A phenylalanine on a β-strand of the target, a DUF4286 domain-containing protein from unclassified Flavobacteriaceae, is the meeting point for three parts of a nanobody: CDR1, CDR2 and the framework.

The target sequence is: MILYNITCNVEAAAEKNWLEWVDPQLQEWSKSENLKSTTLLQLKSNSPSDEVIYALQFHIADPDILQKFLTKEEPLIKEEINKKFGESVLHFSSQLQILKEYQ

The starting nanobody is: ELQLVESGGGLVQAGGSLTVSCAASGRTSSILFMGWSRQAPGKERELVAGIEDNGKTVYADTVKGRFTISRDNAKNTLYLQMNSLKPEDTAMYYCAAIVVLPGFDLELYWGQGTQVTVSG

Predicted complex (target, then binder):
């Protein structure tokens, strides 16, 4: 399974609008057949909470499905974030192959 | 656990250059993202640059064209090359890393920071 993660650094002044916007967006995006699940996280910090950092996590079954997501859905997701928030939300993506989960 | 140690800060004249570095040790294989934030006196901490595992970089507008972030994976070291420095760049510069935990939780780690002071 592949974790496709979009980290979002959100200016404090934009946070309320970000949360109001991103929650229904993730609900809509989660309907995609290419996704096993979606998760919204807020990162906790060991310092004062001046920075507000969220992660949009997209769980994808295999590389072939990931390629469909990257071609058809991911560009639209990034475009919507940029259109709505511009410089108020800086975002960056990472891919992780999940090798093992331990309990 | 992950540890982050910054170094390379100091006093530099306006227009000058400085490189700060961040050495990561410990649980480095689970790092999803590394970046630099800064906090000027009386201001909120702000992200200035980040680098993804694939090498793609992100910059705040205030530093684009002047700052370059890079990562040496063999040394687990993050660098920020700062050129054309301005008094407004004076701040404590913090290294940040986001790691993936079991269950796909994310954890944010900060270093202690390195002071950059730009005079003139």
């Amino acid at each position: 399974m592949i974790l496709y993660n979009i980290t979002c650094n959100v200016e404090a002044a934009a946070e309320k609008n970000w949360l109001e916007w991103v929650d229904p967006q993730l609900q809509e995006w989660s309907k995609s057949e290419n996704l096993k699940s979606t998760t919204l996280l807020q990162l906790k910090s060991n310092s004062p909470s001046d920075e507000v950092i969220y992660a949009l996590q997209f769980h994808i079954a295999d590389p072939d499905i990931l390629q469909k997501f990257l071609t058809k859905e991911e560009p639209l997701i990034k475009e919507e974030i940029n259109k709505k928030f511009g410089e108020s939300v800086l975002h960056f993506s990472s891919q992780l192959q999940i090798l093992k989960e331990y309990q | 656990e992950l540890q982050l140690v910054e170094s390379g800060g100091g006093l530099v004249q306006a227009g000058g250059s400085l490189t700060v570095s961040c050495a990561a040790s410990g649980r480095t294989s689970s790092i999803l993202f590394m970046g630099w934030s800064r906090q000027a006196p009386g201001k909120e901490r702000e992200l200035v640059a980040g680098i993804e595992d694939n090498g793609k970089t992100v910059y705040a507008d205030t530093v684009k064209g002047r700052f370059t972030i890079s990562r040496d994976n063999a040394k687990n070291t993050l660098y920020l090359q700062m050129n054309s420095l301005k008094p407004e760049d004076t701040a404590m510069y913090y290294c940040a890393a986001i790691v993936v935990l079991p269950g796909f939780d994310l954890e944010l780690y900060w270093g202690q920071g390195t002071q950059v002071t730009v005079s003139g």

That residue is target Phe92. The binder's CDR3 covers neighboring hydrophobic strand residues and reaches a largely polar target loop running from Leu43 to Glu51. Numbering is sequential along each chain and follows no antibody scheme. All structures and effects on binding are computed, with none measured experimentally. Each variant is compared with the parent sequence, meaning the best design up to that point, and its edits are kept only if predicted affinity increases.

## Variant 1: position 104

The edit is phenylalanine 104 to glycine in CDR3. Phe104 rests against target His59, Ile98 and Glu101, and its backbone hydrogen-bonds to target Gln57. Predicted affinity decreases. The variant cannot be placed reliably on the target, but the likely cost is the lost ring, perhaps together with a more flexible loop.

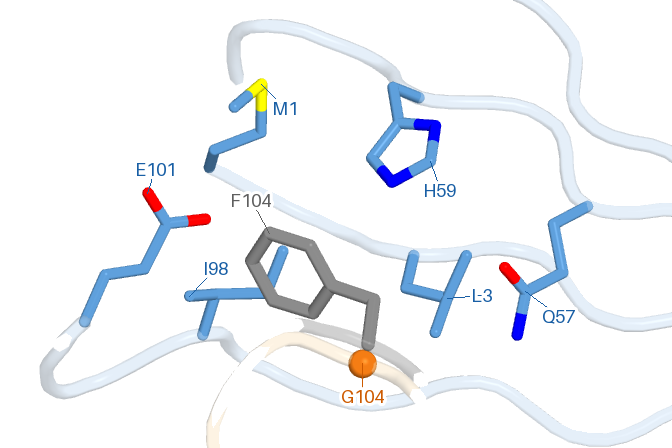
Phenylalanine 104 (gray) to glycine (orange), with target residues including Gln57, His59, Ile98 and Glu101 in blue. These views use one predicted model apiece and draw its polar contacts as dashes; the discussion ignores those that don't recur across predictions.

## Variant 2: position 58

In CDR2, valine 58 to tyrosine enlarges a side chain that touches target Leu90 and Phe92. The calculation shows no clear preference, so valine stays. The modelled arrangement is too uncertain to show how the ring is accommodated.

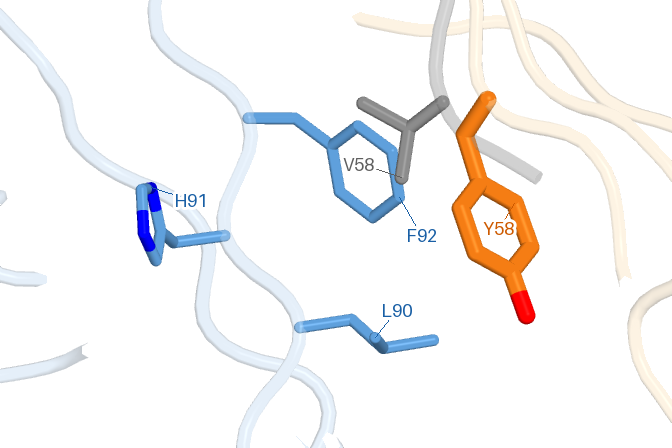
Valine 58 to tyrosine, beside target Leu90, His91 and Phe92.

## Variant 3: positions 52 and 98

This variant combines glutamate 52 to valine in CDR2 with isoleucine 98 to methionine in CDR3. Glu52 lies against target Phe92 and Ser93 and hydrogen-bonds to the Ser93 backbone, while Ile98 touches target Leu43. The pair is disfavored by the calculation, and no dependable structure emerges. Valine cannot make glutamate's hydrogen bond, and methionine is more flexible than isoleucine, so either edit could be responsible.

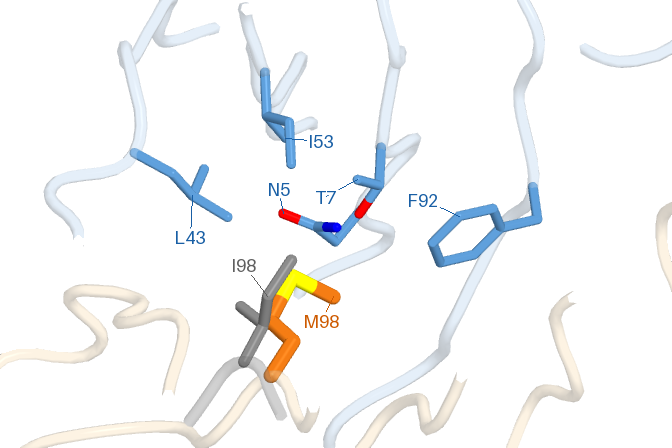
Isoleucine 98 to methionine, near target Leu43, Ile53 and Phe92.

## Variant 4: position 56

Lysine 56 to glycine removes a CDR2 side chain whose positive charge sits near that of target Lys78. Predicted affinity is essentially unchanged, and the edit is not kept. Gly56 makes no consistent contact with the target. Any repulsion between the lysines is probably weak, since flexible side chains can move apart in water.

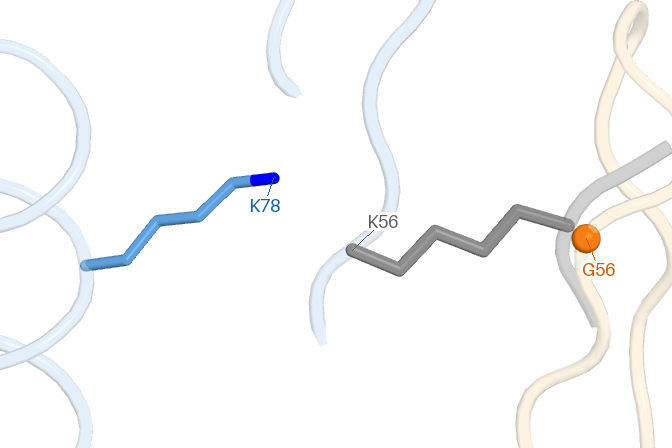
Lysine 56 to glycine, shown with target Lys78.

## Variant 5: position 100

Valine 100 to methionine lengthens a CDR3 residue that contacts target Leu96. The calculation rates the two about equally, leaving the parent sequence as it is. Met100 reaches target Leu3 as well as Leu96, but the cost of ordering a longer side chain may offset the added contact.

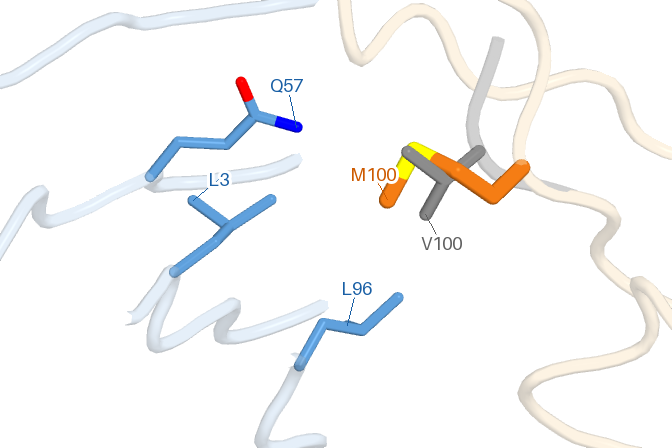
Valine 100 to methionine, near target Leu3, Gln57 and Leu96.

## Variant 6: position 106

The edit leucine 106 to threonine alters a CDR3 side chain lying against target Leu41 and Leu43. It is disfavored by the calculation. The new contacts cannot be assigned with confidence, but a shorter, partly polar residue would be expected to cover these leucines less well.

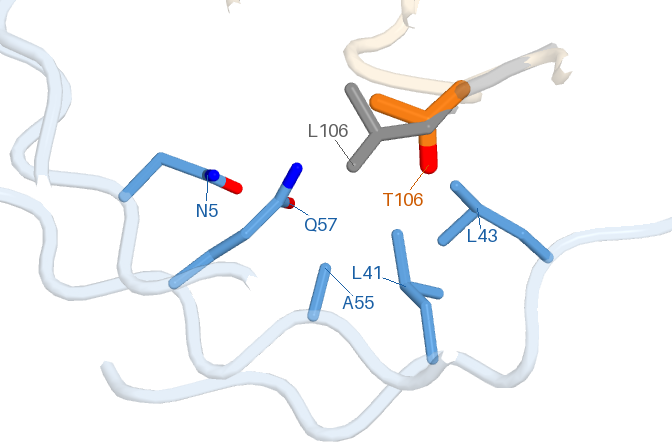
Leucine 106 to threonine, near target Asn5, Leu41 and Leu43.

## Variant 7: position 108

Leucine 108 to tyrosine replaces a CDR3 residue that touches target Leu43, Ser45 and Ile53. Predicted affinity holds about level, and leucine is retained. Tyr108 keeps the Ser45 and Ile53 contacts, gives up Leu43 and hydrogen-bonds to target Glu51, while binder Trp110 gains contact with target Ser47. These gains and losses plausibly cancel.

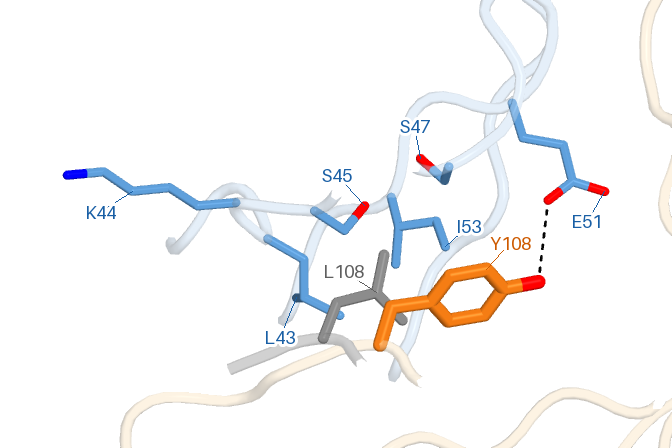
Leucine 108 to tyrosine, among target Leu43, Ser45, Glu51 and Ile53.

## Variant 8: position 107

Glutamate 107 to phenylalanine changes a CDR3 residue that has no consistent partner on the target. Predicted affinity increases, and this variant becomes the parent sequence. Phe107 lies along target Lys44, Ser45 and Asn46. Even a polar loop offers flat peptide groups and aliphatic carbons for a ring to rest on. That packing apparently outweighs the loss of hydrogen bonds from the binder's Leu32 backbone to target Ser94 and from binder Trp110 to target Ser45.

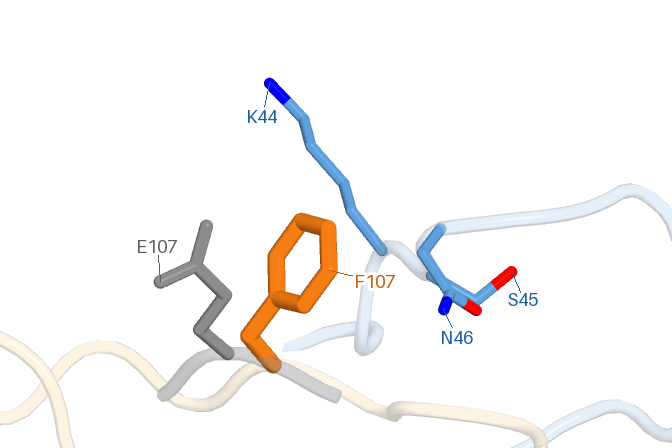
Glutamate 107 to phenylalanine, alongside target Lys44, Ser45 and Asn46.

## Variant 9: position 104

Phenylalanine 104 to glycine is now made in the new parent sequence, where the ring touches target Leu3 and Ile98 and the backbone bonds to target Gln57. The calculation disfavors the edit. Gly104 only grazes Leu3 and Gln57, and binder Val58 loses contact with target Phe92. The ring may therefore help seat the nanobody beyond its own patch.

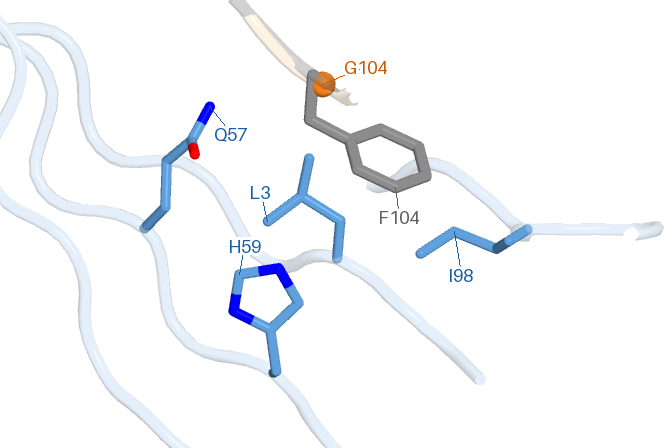
Phenylalanine 104 to glycine, with target Leu3, Gln57, His59 and Ile98.

## Variant 10: positions 52 and 104

Glutamate 52 to arginine accompanies phenylalanine 104 to proline. Glu52 engages target Phe92 and Ser93, and Phe104 engages target Leu3, Gln57 and Ile98. Predicted affinity decreases sharply, with no trustworthy model of the complex. Arginine reverses the charge at one position, while proline removes both the aromatic ring and the backbone NH at the other. Their effects cannot be separated here.

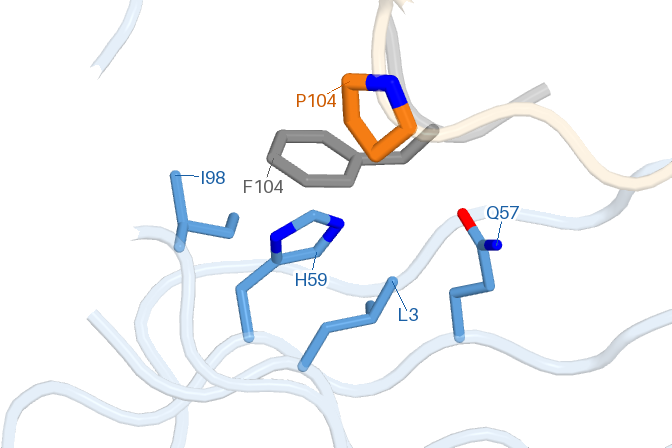
Phenylalanine 104 to proline, with target Leu3, Gln57, His59 and Ile98.

## Variant 11: positions 52 and 108

Here glutamate 52 to phenylalanine is paired with leucine 108 to histidine. Glu52 bonds to the backbone of target Ser93. Leu108 now touches target Ser45 and Ile53 and pairs, backbone to backbone, with target Lys44 and Asn46. The variant is strongly disfavored by the calculation, and its placement is uncertain. Phenylalanine cannot replace the glutamate's hydrogen bond, and histidine may be too polar for Ile53, though neither explanation is tested alone.

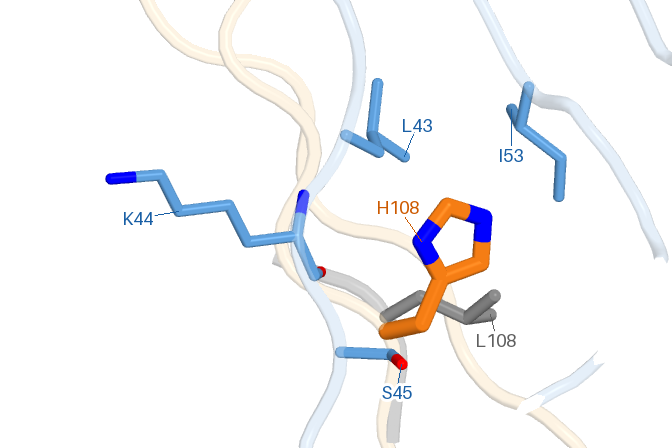
Leucine 108 to histidine, superimposed on the pose of the parent sequence, near target Leu43, Lys44, Ser45 and Ile53.

## Variant 12: position 33

In CDR1, phenylalanine 33 to leucine replaces a ring that contacts target Phe92. The edit is favored by the calculation and enters the parent sequence. Leu33 touches target Thr7 as well as Phe92, and binder Leu47, in the framework, gains contact with Phe92. A smaller aliphatic residue probably lets its neighbors fit more closely around the target's ring.

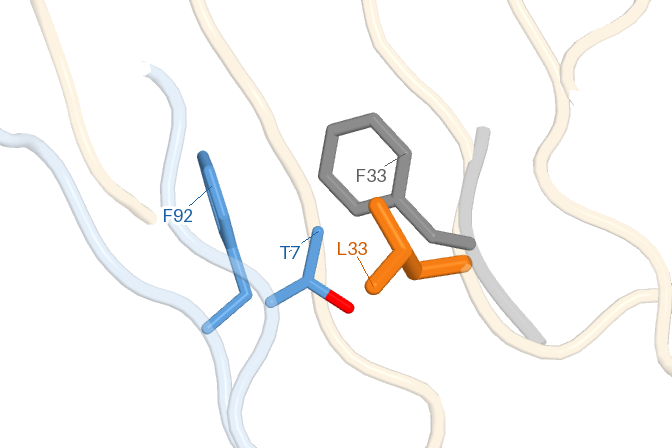
Phenylalanine 33 to leucine, beside target Thr7 and Phe92.

## Variant 13: positions 33 and 107

The edits are leucine 33 to isoleucine, facing target Thr7 and Phe92, and phenylalanine 107 to tyrosine, facing target Lys44 through Asn46. Together they increase predicted affinity, and both are carried forward. Ile33 keeps the same partners, while Tyr107 preserves the ring packing and adds hydrogen bonds to the backbone of target Ser45 and Asn46. Binder Ile98 gains contact with target Ile53, and binder Val100 draws back from target Leu96. The new hydrogen bonds are a plausible explanation, but the edit at 33 may also contribute.

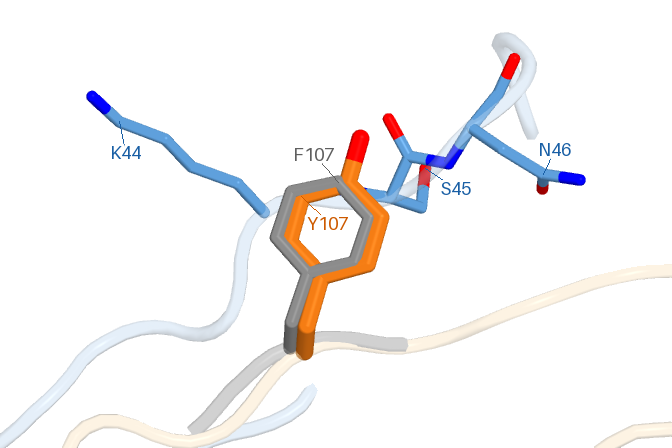
Phenylalanine 107 to tyrosine, alongside target Lys44, Ser45 and Asn46.

## Variant 14: position 106

Leucine 106 to glycine removes a side chain that now rests on target Leu43. A large decrease in predicted affinity follows, and the calculation finds no convincing bound arrangement. Taken with the threonine variant, this suggests that the position needs hydrophobic bulk, although glycine may also loosen CDR3.

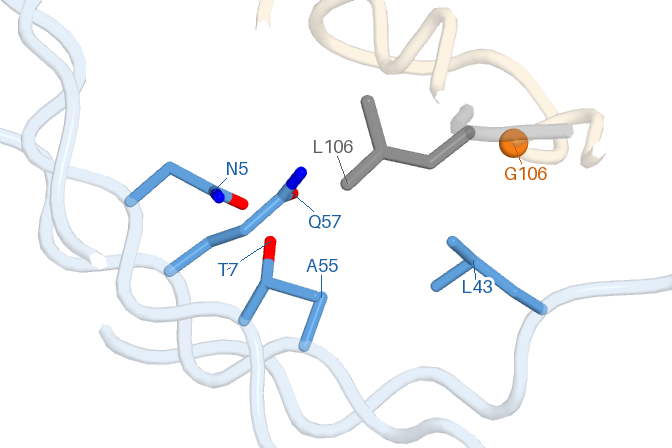
Leucine 106 to glycine, near target Asn5, Leu43 and Ala55.

## Variant 15: positions 100 and 108

Valine 100 to proline is combined with leucine 108 to valine. Val100 only brushes target Leu96, while Leu108 contacts target Ser45 and Ile53 and pairs with the target loop's backbone. The calculation favors this variant, which becomes the parent sequence.

Pro100 settles against Leu96, and Val108 adds target Leu43 while keeping leucine's contacts. Binder Phe104 and Leu106 gain target Glu101 and Asn5, respectively. In exchange, binder Leu47 loses its backbone hydrogen bond to target Glu51, and binder Ile98 leaves target Ile53. Proline may stiffen CDR3, and β-branched valine suits an extended, strand-like backbone, but neither edit can be credited alone.

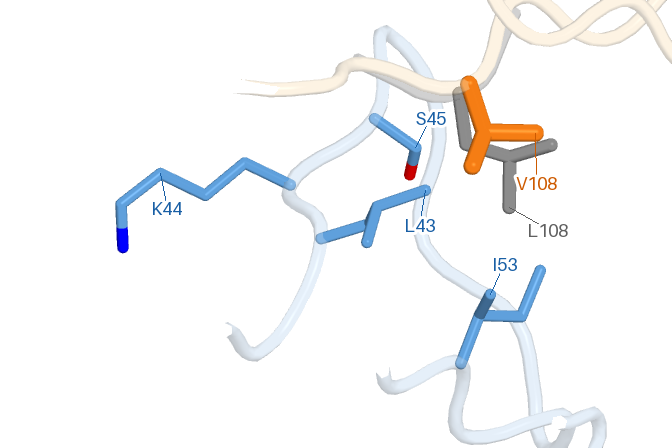
Leucine 108 to valine, among target Leu43, Lys44, Ser45 and Ile53.

## Variant 16: positions 52 and 98

Glutamate 52 to asparagine comes with isoleucine 98 to tryptophan. Glu52 still contacts target Phe92 and Ser93, and Ile98 touches target Leu43. Predicted affinity decreases greatly, and the new contacts remain unresolved. Asparagine may be too short to reach the Ser93 backbone, tryptophan may crowd Leu43, or both may apply.

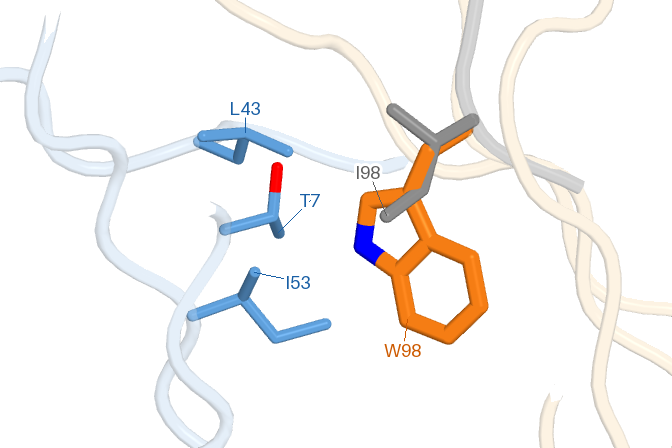
Isoleucine 98 to tryptophan, superimposed on the pose of the parent sequence, near target Thr7, Leu43 and Ile53.

## The design and its target

Variant 15 is the best design overall, with a confidently modelled interface and a predicted affinity far above that of the start. It differs from the starting nanobody by Ile33, Pro100, Tyr107 and Val108.

Its sequence is: ELQLVESGGGLVQAGGSLTVSCAASGRTSSILIMGWSRQAPGKERELVAGIEDNGKTVYADTVKGRFTISRDNAKNTLYLQMNSLKPEDTAMYYCAAIVPLPGFDLYVYWGQGTQVTVSG

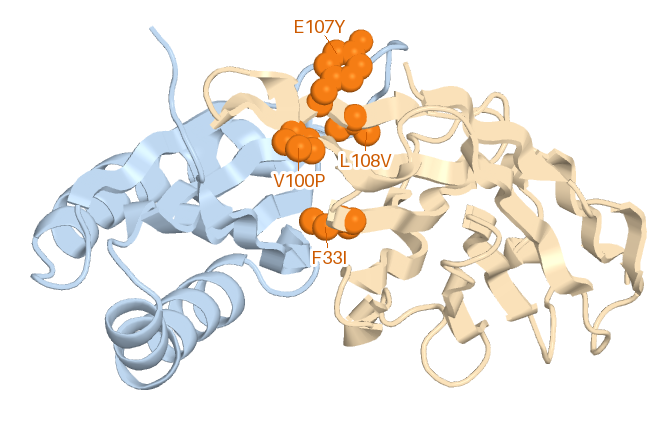
The whole final complex, with the target pale blue, the binder pale orange and side chains that differ from the start as orange spheres.

The predictions favor a binder that covers the target's strands with hydrophobic side chains and hydrogen-bonds to its exposed backbone. Around target Phe92, this means an aliphatic residue at binder position 33, supported by Leu47, Val58 and Glu52. In CDR3, it means an aromatic ring at 104 against target Leu3 and Ile98, and leucine at 106 against target Leu43. Along the target loop from Lys44 to Asn46, the calculation prefers a ring at binder position 107. The best design uses tyrosine there, with compact Val108 pairing with the loop backbone and Pro100 covering target Leu96.

The predictions argue against glycine at binder positions 104 or 106 and against a small polar residue at 106. They also support keeping binder Glu52 and Ile98, though these are only ever changed alongside another edit. Larger side chains at 58, 100 or 108, or removal of the charge at 56, bring no predicted benefit on their own.